# Reshaping a nanobody against a Tim44-like domain

The surface this nanobody covers is built mostly from strands, with a loop at its edge. The strands display aliphatic and aromatic side chains, while positive charges lie in and beside the loop. It belongs to a bacterial Tim44-like domain-containing protein, of which the sequence here may be a single domain. All structures and binding effects below are computed predictions, not measurements.

Target sequence: MRKRALELARSWERELMDLRNQGRRNCIENIALRNTEITEACTEQSQDYITVHVEANLEDFTIDEKSGITVAGSKSDLVDFEEFWTFSRPVGPNRWKLTAVQQP

Starting nanobody: EVQLVESGGGLVQPGGSLRLSCAASGFTIGNYIMAWFRQAPGKEREFVAESVIAALESYGASVVGRFTMSRDDSKNTVYLQMNSLRAEDTAVYYCAANQNYLDSDEFDYWGQGTLVTVSS

Residues are numbered sequentially along each chain, without an antibody numbering scheme. Each step changes the best design so far, called the parent, and is compared with it. Changes always refer to the binder.

## L102W

Q: What happens when a CDR3 leucine grows into a tryptophan?

A: Predicted binding is stronger, and this design becomes the parent. The binder's L102 rests against target M1 and A5, whereas W102 lies against target W85 and L98. The broad indole ring probably suits this hydrophobic patch by covering surface that the leucine leaves untouched.

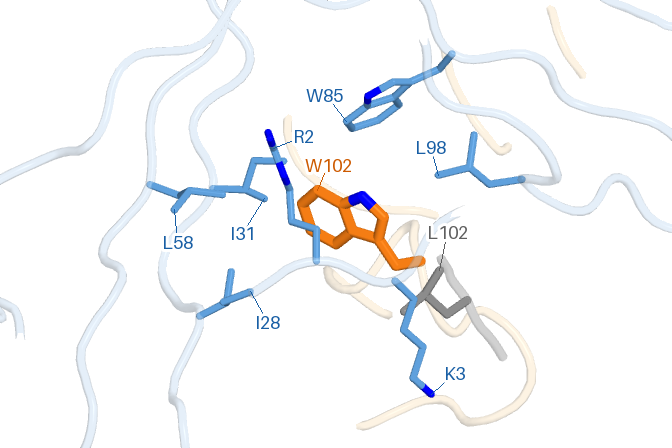
L102W beside target I28, I31, W85 and L98, with the old side chain in gray, the new one in orange and target residues in blue. In every panel, a dashed line is a polar contact in that particular model; the text goes by what most predictions agree on, which may be fewer bonds.

## N31V+Y101A

Q: How does the binder fare with valine at 31 in CDR1 and alanine at 101 in CDR3?

A: It underperforms badly in silico, and the parent stays. Binder N31 touches target A32 and hydrogen-bonds to the backbone of L33, which a valine side chain cannot do; V31 only meets target I31. Binder Y101 covers target I31, L33 and W85, while alanine holds no lasting contact. The pose moves, and either loss could be responsible.

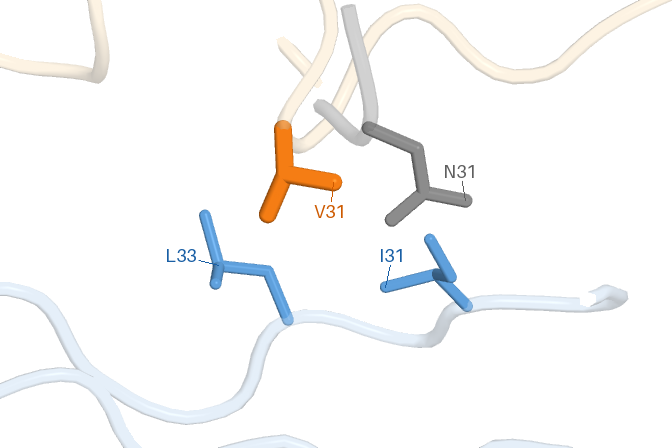
N31V near target I31 and L33, with the old binder laid onto the new pose.

## Y101F

Q: What if position 101 gives up only its hydroxyl?

A: Predicted binding is essentially unchanged, so the parent keeps its tyrosine. Phenylalanine meets the same target residues, I31, L33 and W85. The ring appears to do the work here, with little help from the hydroxyl.

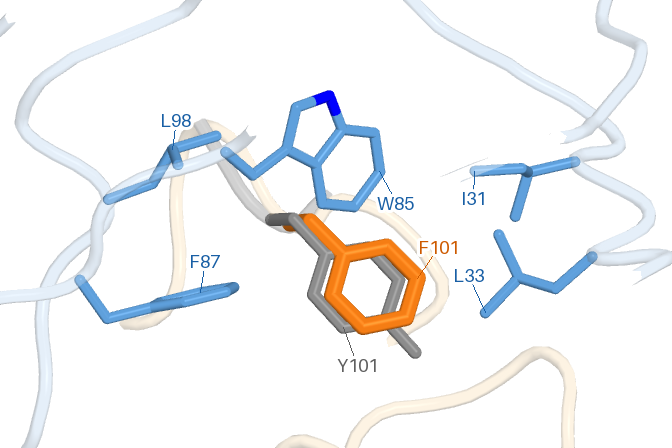
Y101F among target I31, L33, W85, F87 and L98.

## V52F+W102E

Q: What follows from phenylalanine at 52 in CDR2 and glutamate at 102?

A: Predicted binding is much weaker, and the pair is dropped. Binder F52 touches target F87 and W96, just as the valine does. Binder E102, however, leaves target W85 and L98 for K3 and L6, and the binder settles differently. A carboxylate is a poor match for that hydrophobic patch, though crowding at 52 may also contribute.

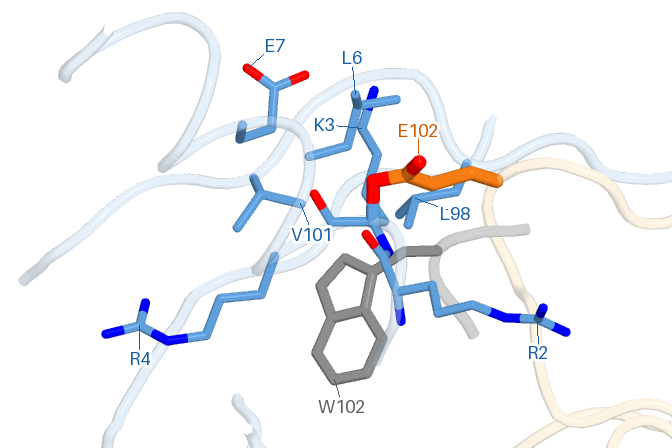
W102E with target R2, K3, L6 and L98.

## W102Y

Q: How does tyrosine compare with tryptophan at 102?

A: Tyrosine underperforms in silico, so tryptophan stays. It keeps target L98 and picks up L8, but gives up W85. Elsewhere, binder V52 loses target W96. Being aromatic seems insufficient at this position, where the larger ring system may be needed to span W85 and L98.

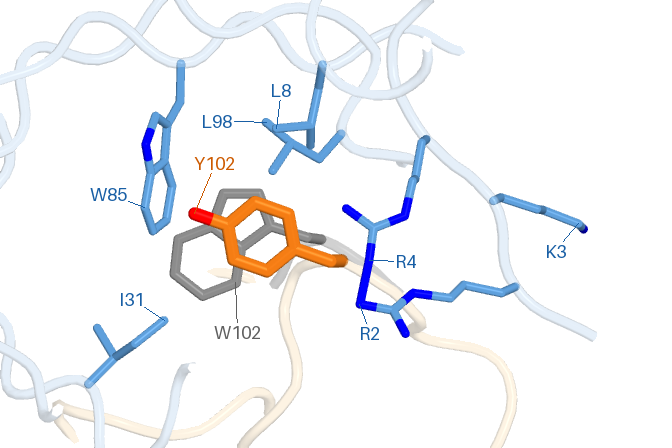
W102Y near target L8, I31, W85 and L98.

## Q99L+F107W

Q: What do leucine at 99 and tryptophan at 107, both in CDR3, bring?

A: They bring weaker predicted binding and are not kept. Binder Q99 touches target I31, but leucine finds no stable partner. At 107, either ring only grazes target R95. The pose moves, and the salt bridge from binder D105 to target K97 disappears. The added hydrophobicity apparently finds nothing to bury itself against.

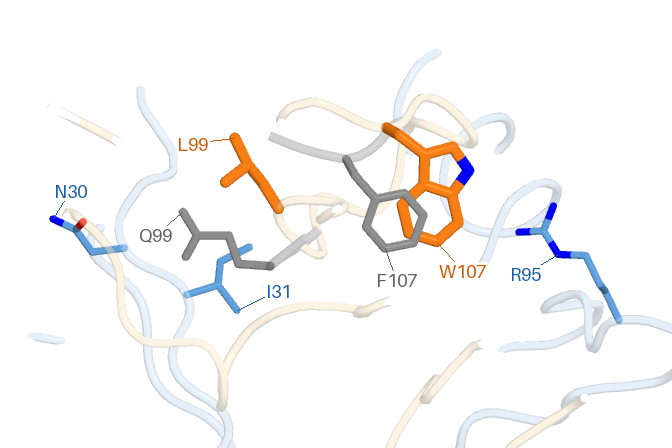
Q99L+F107W with target N30, I31 and R95.

## G30F

Q: What happens when a CDR1 glycine becomes phenylalanine?

A: The design falls far behind the parent in silico and is discarded. Binder G30 only brushes target L33, while F30 reaches target I28, I31, V54 and F81. But the binder is repositioned, and its N31 loses both target A32 and the hydrogen bond to the L33 backbone. The new hydrophobic contacts seem to come at the price of the existing fit.

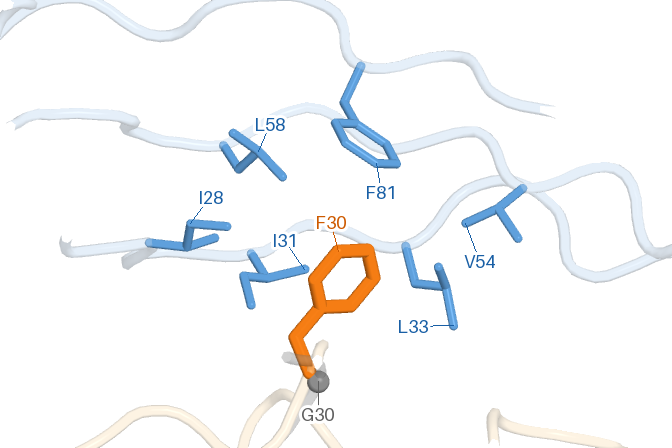
G30F near target I28, I31, V54 and F81, with the old binder laid onto the new pose.

## S58D+D105L

Q: What if CDR2 gains an aspartate at 58 while CDR3 trades one for leucine at 105?

A: Predicted binding drops sharply, and the parent stands. Binder S58 lies loosely beside target R89, N94, R95 and W96; D58 presses against R95 and W96 and hydrogen-bonds to the W96 backbone. Meanwhile, binder L105 forfeits the salt bridge to target K97 and merely skims R95. The lost charge pair is a plausible cost, but this step cannot separate the two changes.

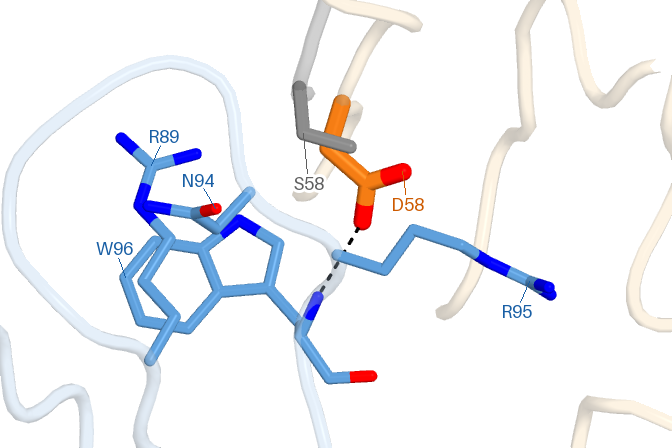
S58D beside target R89, N94, R95 and W96.

## S58V+W102F

Q: How do valine at 58 and phenylalanine at 102 fare together?

A: They underperform severely in silico and are set aside. The complex cannot be modelled reliably, so there are no new contacts to interpret. Phenylalanine offers less surface than tryptophan to target W85 and L98, and a branched valine might crowd the target loop around R95, but both ideas are conjecture.

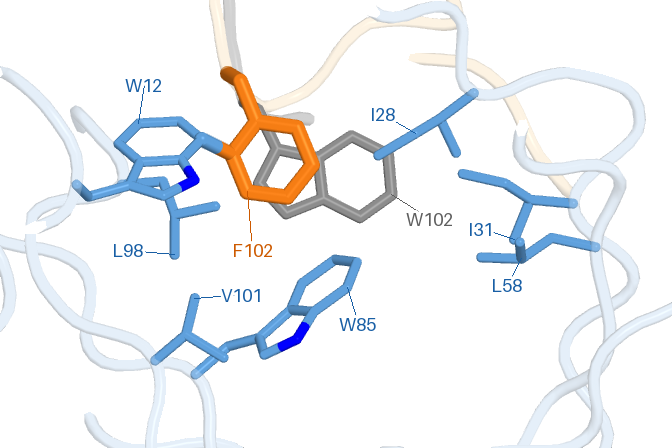
W102F with target I28, I31, W85 and L98.

## I53Y+Y101I

Q: What comes of swapping the isoleucine at 53 in CDR2 with the tyrosine at 101?

A: Much weaker predicted binding comes of it, leaving the parent in place. Binder I53 touches target V52, whereas Y53 moves onto target L33, W85 and F87. Binder I101 keeps target W85 and gains L98 but abandons I31 and L33, and binder W102 loses W85. The new side chains may be intruding on surface that the CDR3 rings already cover well.

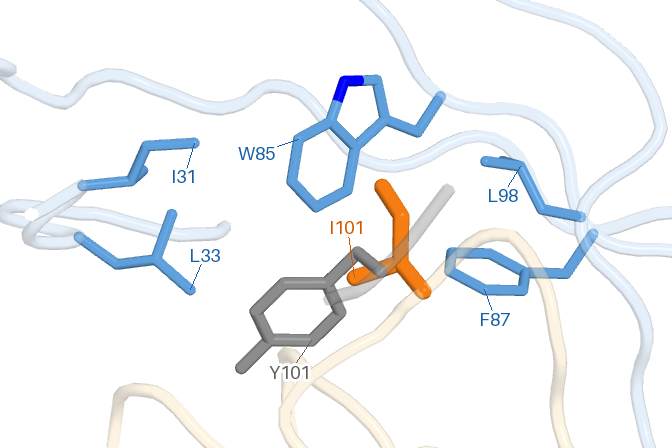
Y101I among target I31, L33, W85, F87 and L98.

## L56F+Y101K

Q: What about phenylalanine at 56 in CDR2, with lysine at 101?

A: Predicted binding is far weaker, and neither change is kept. No dependable pose emerges to explain it. In the parent, binder L56 nestles against target I50, F87 and W96, where a ring might be too bulky. Lysine at 101 would bring a charge to the hydrophobic target residues I31, L33 and W85.

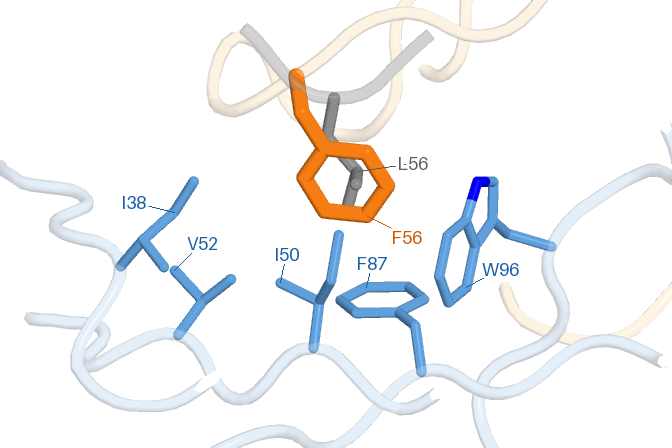
L56F with target I38, I50, V52, F87 and W96.

## Y101A+D103N

Q: What happens when alanine at 101 is paired with asparagine at 103 in CDR3?

A: The pair underperforms by a wide margin in silico and is dropped. Binder position 103 has no persistent target contact with either residue, while A101 again lets go of target I31, L33 and W85. The pose changes, and binder N31 loses its hydrogen bond to the target L33 backbone. With both alanine designs faring so poorly, the missing ring is the likelier cause.

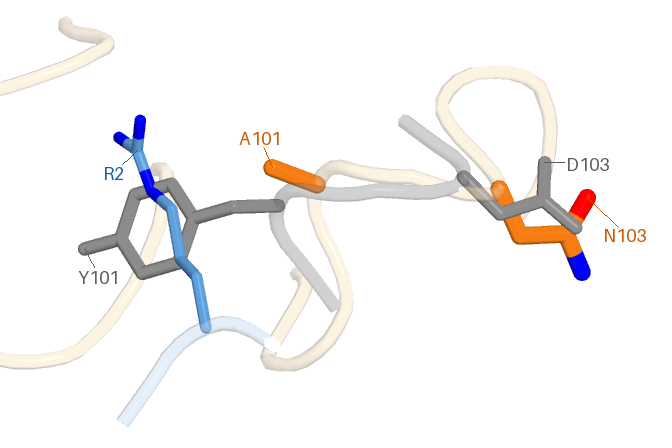
Y101A+D103N near target R2, with the old binder laid onto the new pose.

## G30R+S58A

Q: How does the binder respond to arginine at 30 and alanine at 58?

A: It outperforms the parent in silico, and both changes are carried forward. Where glycine hardly meets target L33, binder R30 hydrogen-bonds to the backbone of L33 and R34. Binder A58 stays as loosely placed by the target loop as serine, and binder F107 now rests against target R95. Unlike phenylalanine, arginine can engage exposed backbone, which is an appealing explanation, although neither change is tested alone.

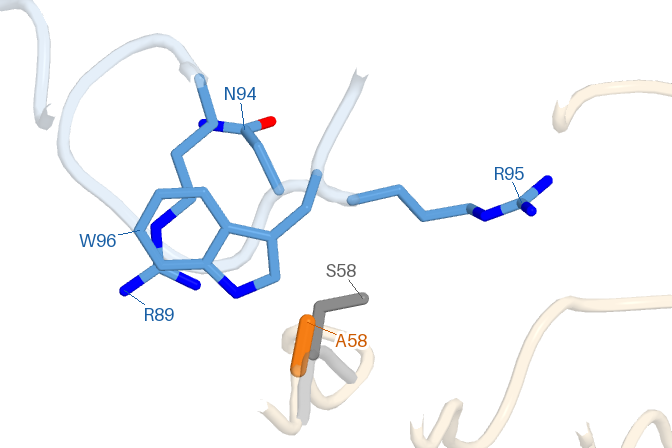
S58A beside target R89, N94, R95 and W96.

## Y101D

Q: What does aspartate do at 101?

A: It makes predicted binding much weaker, so the parent is retained. In this parent, binder Y101 lies against target W85 and F87, while D101 makes only glancing contact with target M1. The binder moves, and its S104 loses a backbone hydrogen bond to target R95. This isolated change suggests that the patch has little use for a short, charged side chain.

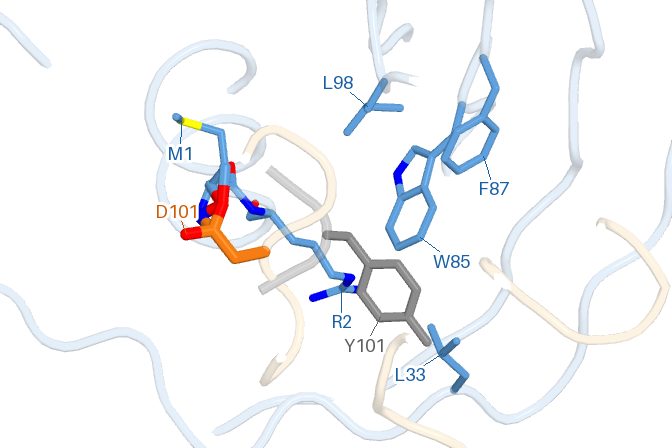
Y101D with target M1, L33, W85 and F87.

## N31W+S104M

Q: What results from tryptophan at 31 and methionine at 104 in CDR3?

A: The design underperforms in silico and goes no further. Binder W31 touches target I31 and A56 but lacks the asparagine's hydrogen bonds to the I31 and L33 backbone. Binder M104 keeps the backbone bond to target R95 and trades serine's bond to W96 for contact with F87, W96, K97 and L98. Binder W102 loses L98, perhaps displaced by the methionine. The extra packing does not seem to repay these losses.

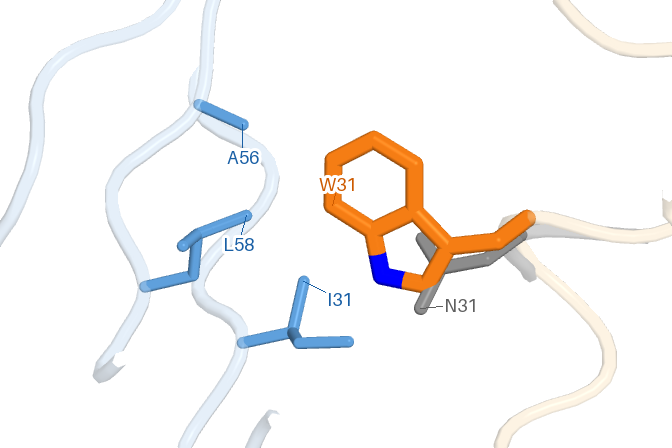
N31W near target I31, A56 and L58, with the old binder laid onto the new pose.

## L56E

Q: What if position 56 carries a negative charge?

A: Predicted binding is weaker, and leucine stays. Binder E56 forms a salt bridge with target R89, and its backbone hydrogen-bonds to W96. It gives up the leucine's packing against target I50, F87 and W96, however, and binder V52 also loses W96. Filling this hydrophobic site appears to be worth more than the new charge pair.

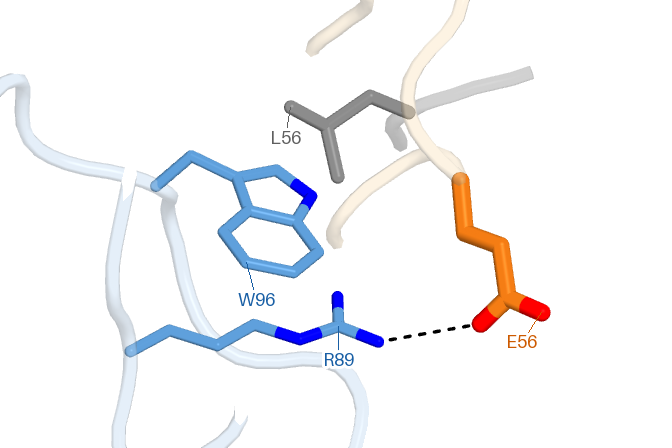
L56E with target R89 and W96, with the old binder laid onto the new pose.

## N98T+Y101F

Q: How does threonine at 98 in CDR3 combine with phenylalanine at 101?

A: Predicted binding is stronger, making this design the parent. Binder F101 covers target I31, L33 and W85, where the tyrosine meets W85 and F87. Neither residue at binder position 98 has a regular target contact, so any effect there is probably indirect, perhaps through loop shape. Y101F made no clear difference in an earlier parent, and the contacts do not settle which change matters now.

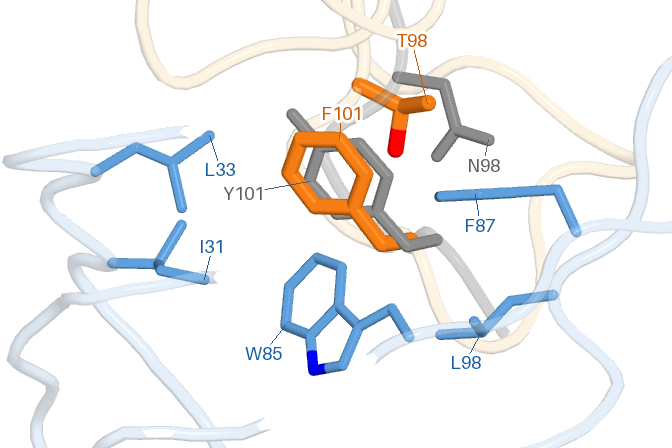
N98T+Y101F with target I31, L33, W85, F87 and L98.

## W102Y+F107D

Q: What happens in this parent with tyrosine at 102 and aspartate at 107?

A: The design underperforms heavily in silico and is not adopted. Binder W102 spans target I28, I31, W85 and L98; tyrosine keeps I31 and W85 and adds F81, but loses I28 and L98. Binder D107 fails to replace the phenylalanine's contact with target R95, despite its complementary charge. As the pose moves, CDR1 loses hydrogen bonds to the target backbone. Tyrosine alone was unfavorable earlier, and losing the ring at 107 may add to the cost.

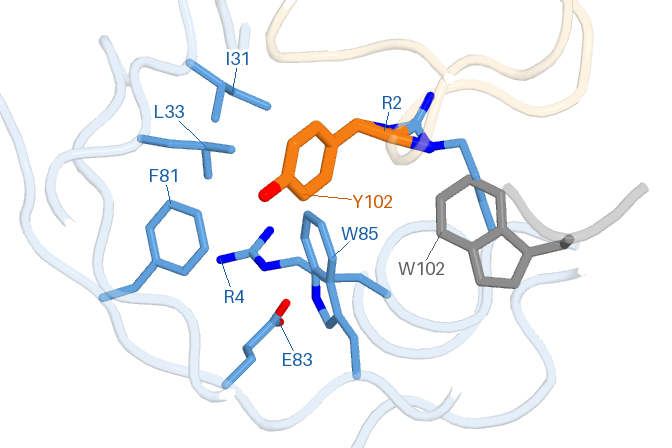
W102Y near target I31, F81 and W85, with the old binder laid onto the new pose.

## F101Y+S104G

Q: What if tyrosine returns to 101 while 104 becomes glycine?

A: Predicted binding is weaker, so the parent remains. Binder Y101 meets target W85 and L98, leaving the I31 and L33 that phenylalanine covers. Binder G104 preserves serine's backbone hydrogen bond to target R95. Elsewhere, binder W102 loses target I28 and I31, and binder Q99 loses its bond to the N30 backbone. Glycine may loosen CDR3, though the hydroxyl could also play a part.

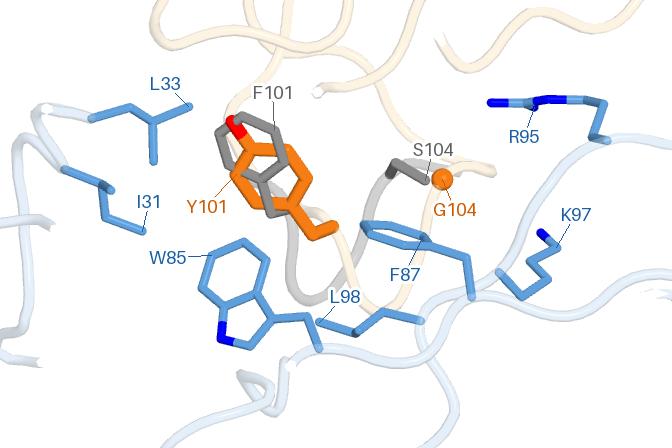
F101Y+S104G with target I31, L33, W85, R95 and L98.

## The resulting design

The best design overall carries G30R+S58A+N98T+Y101F+L102W. It far outperforms the starting nanobody in silico, and its interface is modelled with confidence.

Final nanobody: EVQLVESGGGLVQPGGSLRLSCAASGFTIRNYIMAWFRQAPGKEREFVAESVIAALEAYGASVVGRFTMSRDDSKNTVYLQMNSLRAEDTAVYYCAATQNFWDSDEFDYWGQGTLVTVSS

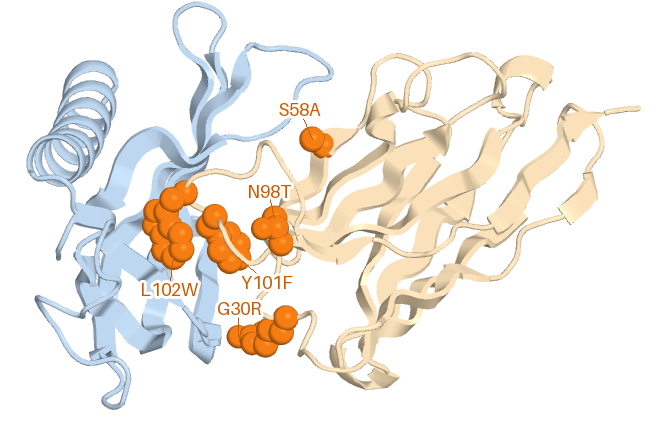
The whole final complex, with the target in pale blue, the binder in pale orange and side chains that differ from the start as orange spheres.

## What this target wants from a binder

The predictions favor two neighboring CDR3 rings over the target's hydrophobic strands. Binder position 101 does best with phenylalanine or tyrosine, which can cover target I31, L33 and W85. Position 102 prefers tryptophan, spanning target I28, I31, W85 and L98. In CDR2, the favored designs keep aliphatic residues at 52, 53 and 56, with binder V52 and L56 against target F87 and W96.

Around this core, the predictions favor polar partners. Binder R30, N31 and Q99 hydrogen-bond to the target backbone between N30 and R34. Binder E50 pairs with target R95, and binder D105 with target K97. Binder F47 and F107 rest against R95, while the backbones of binder E57 and S104 bond to target W96 and R95. A small alanine or serine suits binder position 58, and the best design has threonine at 98, although much of this supporting evidence comes from paired changes or from residues left unchanged.

The predictions argue against charge at binder positions 56, 101 and 102, against removing the ring at 101 or shrinking it at 102, and against bulky aromatics in CDR1. Above all, they disfavor new contacts that displace the existing hydrophobic packing or backbone hydrogen bonds.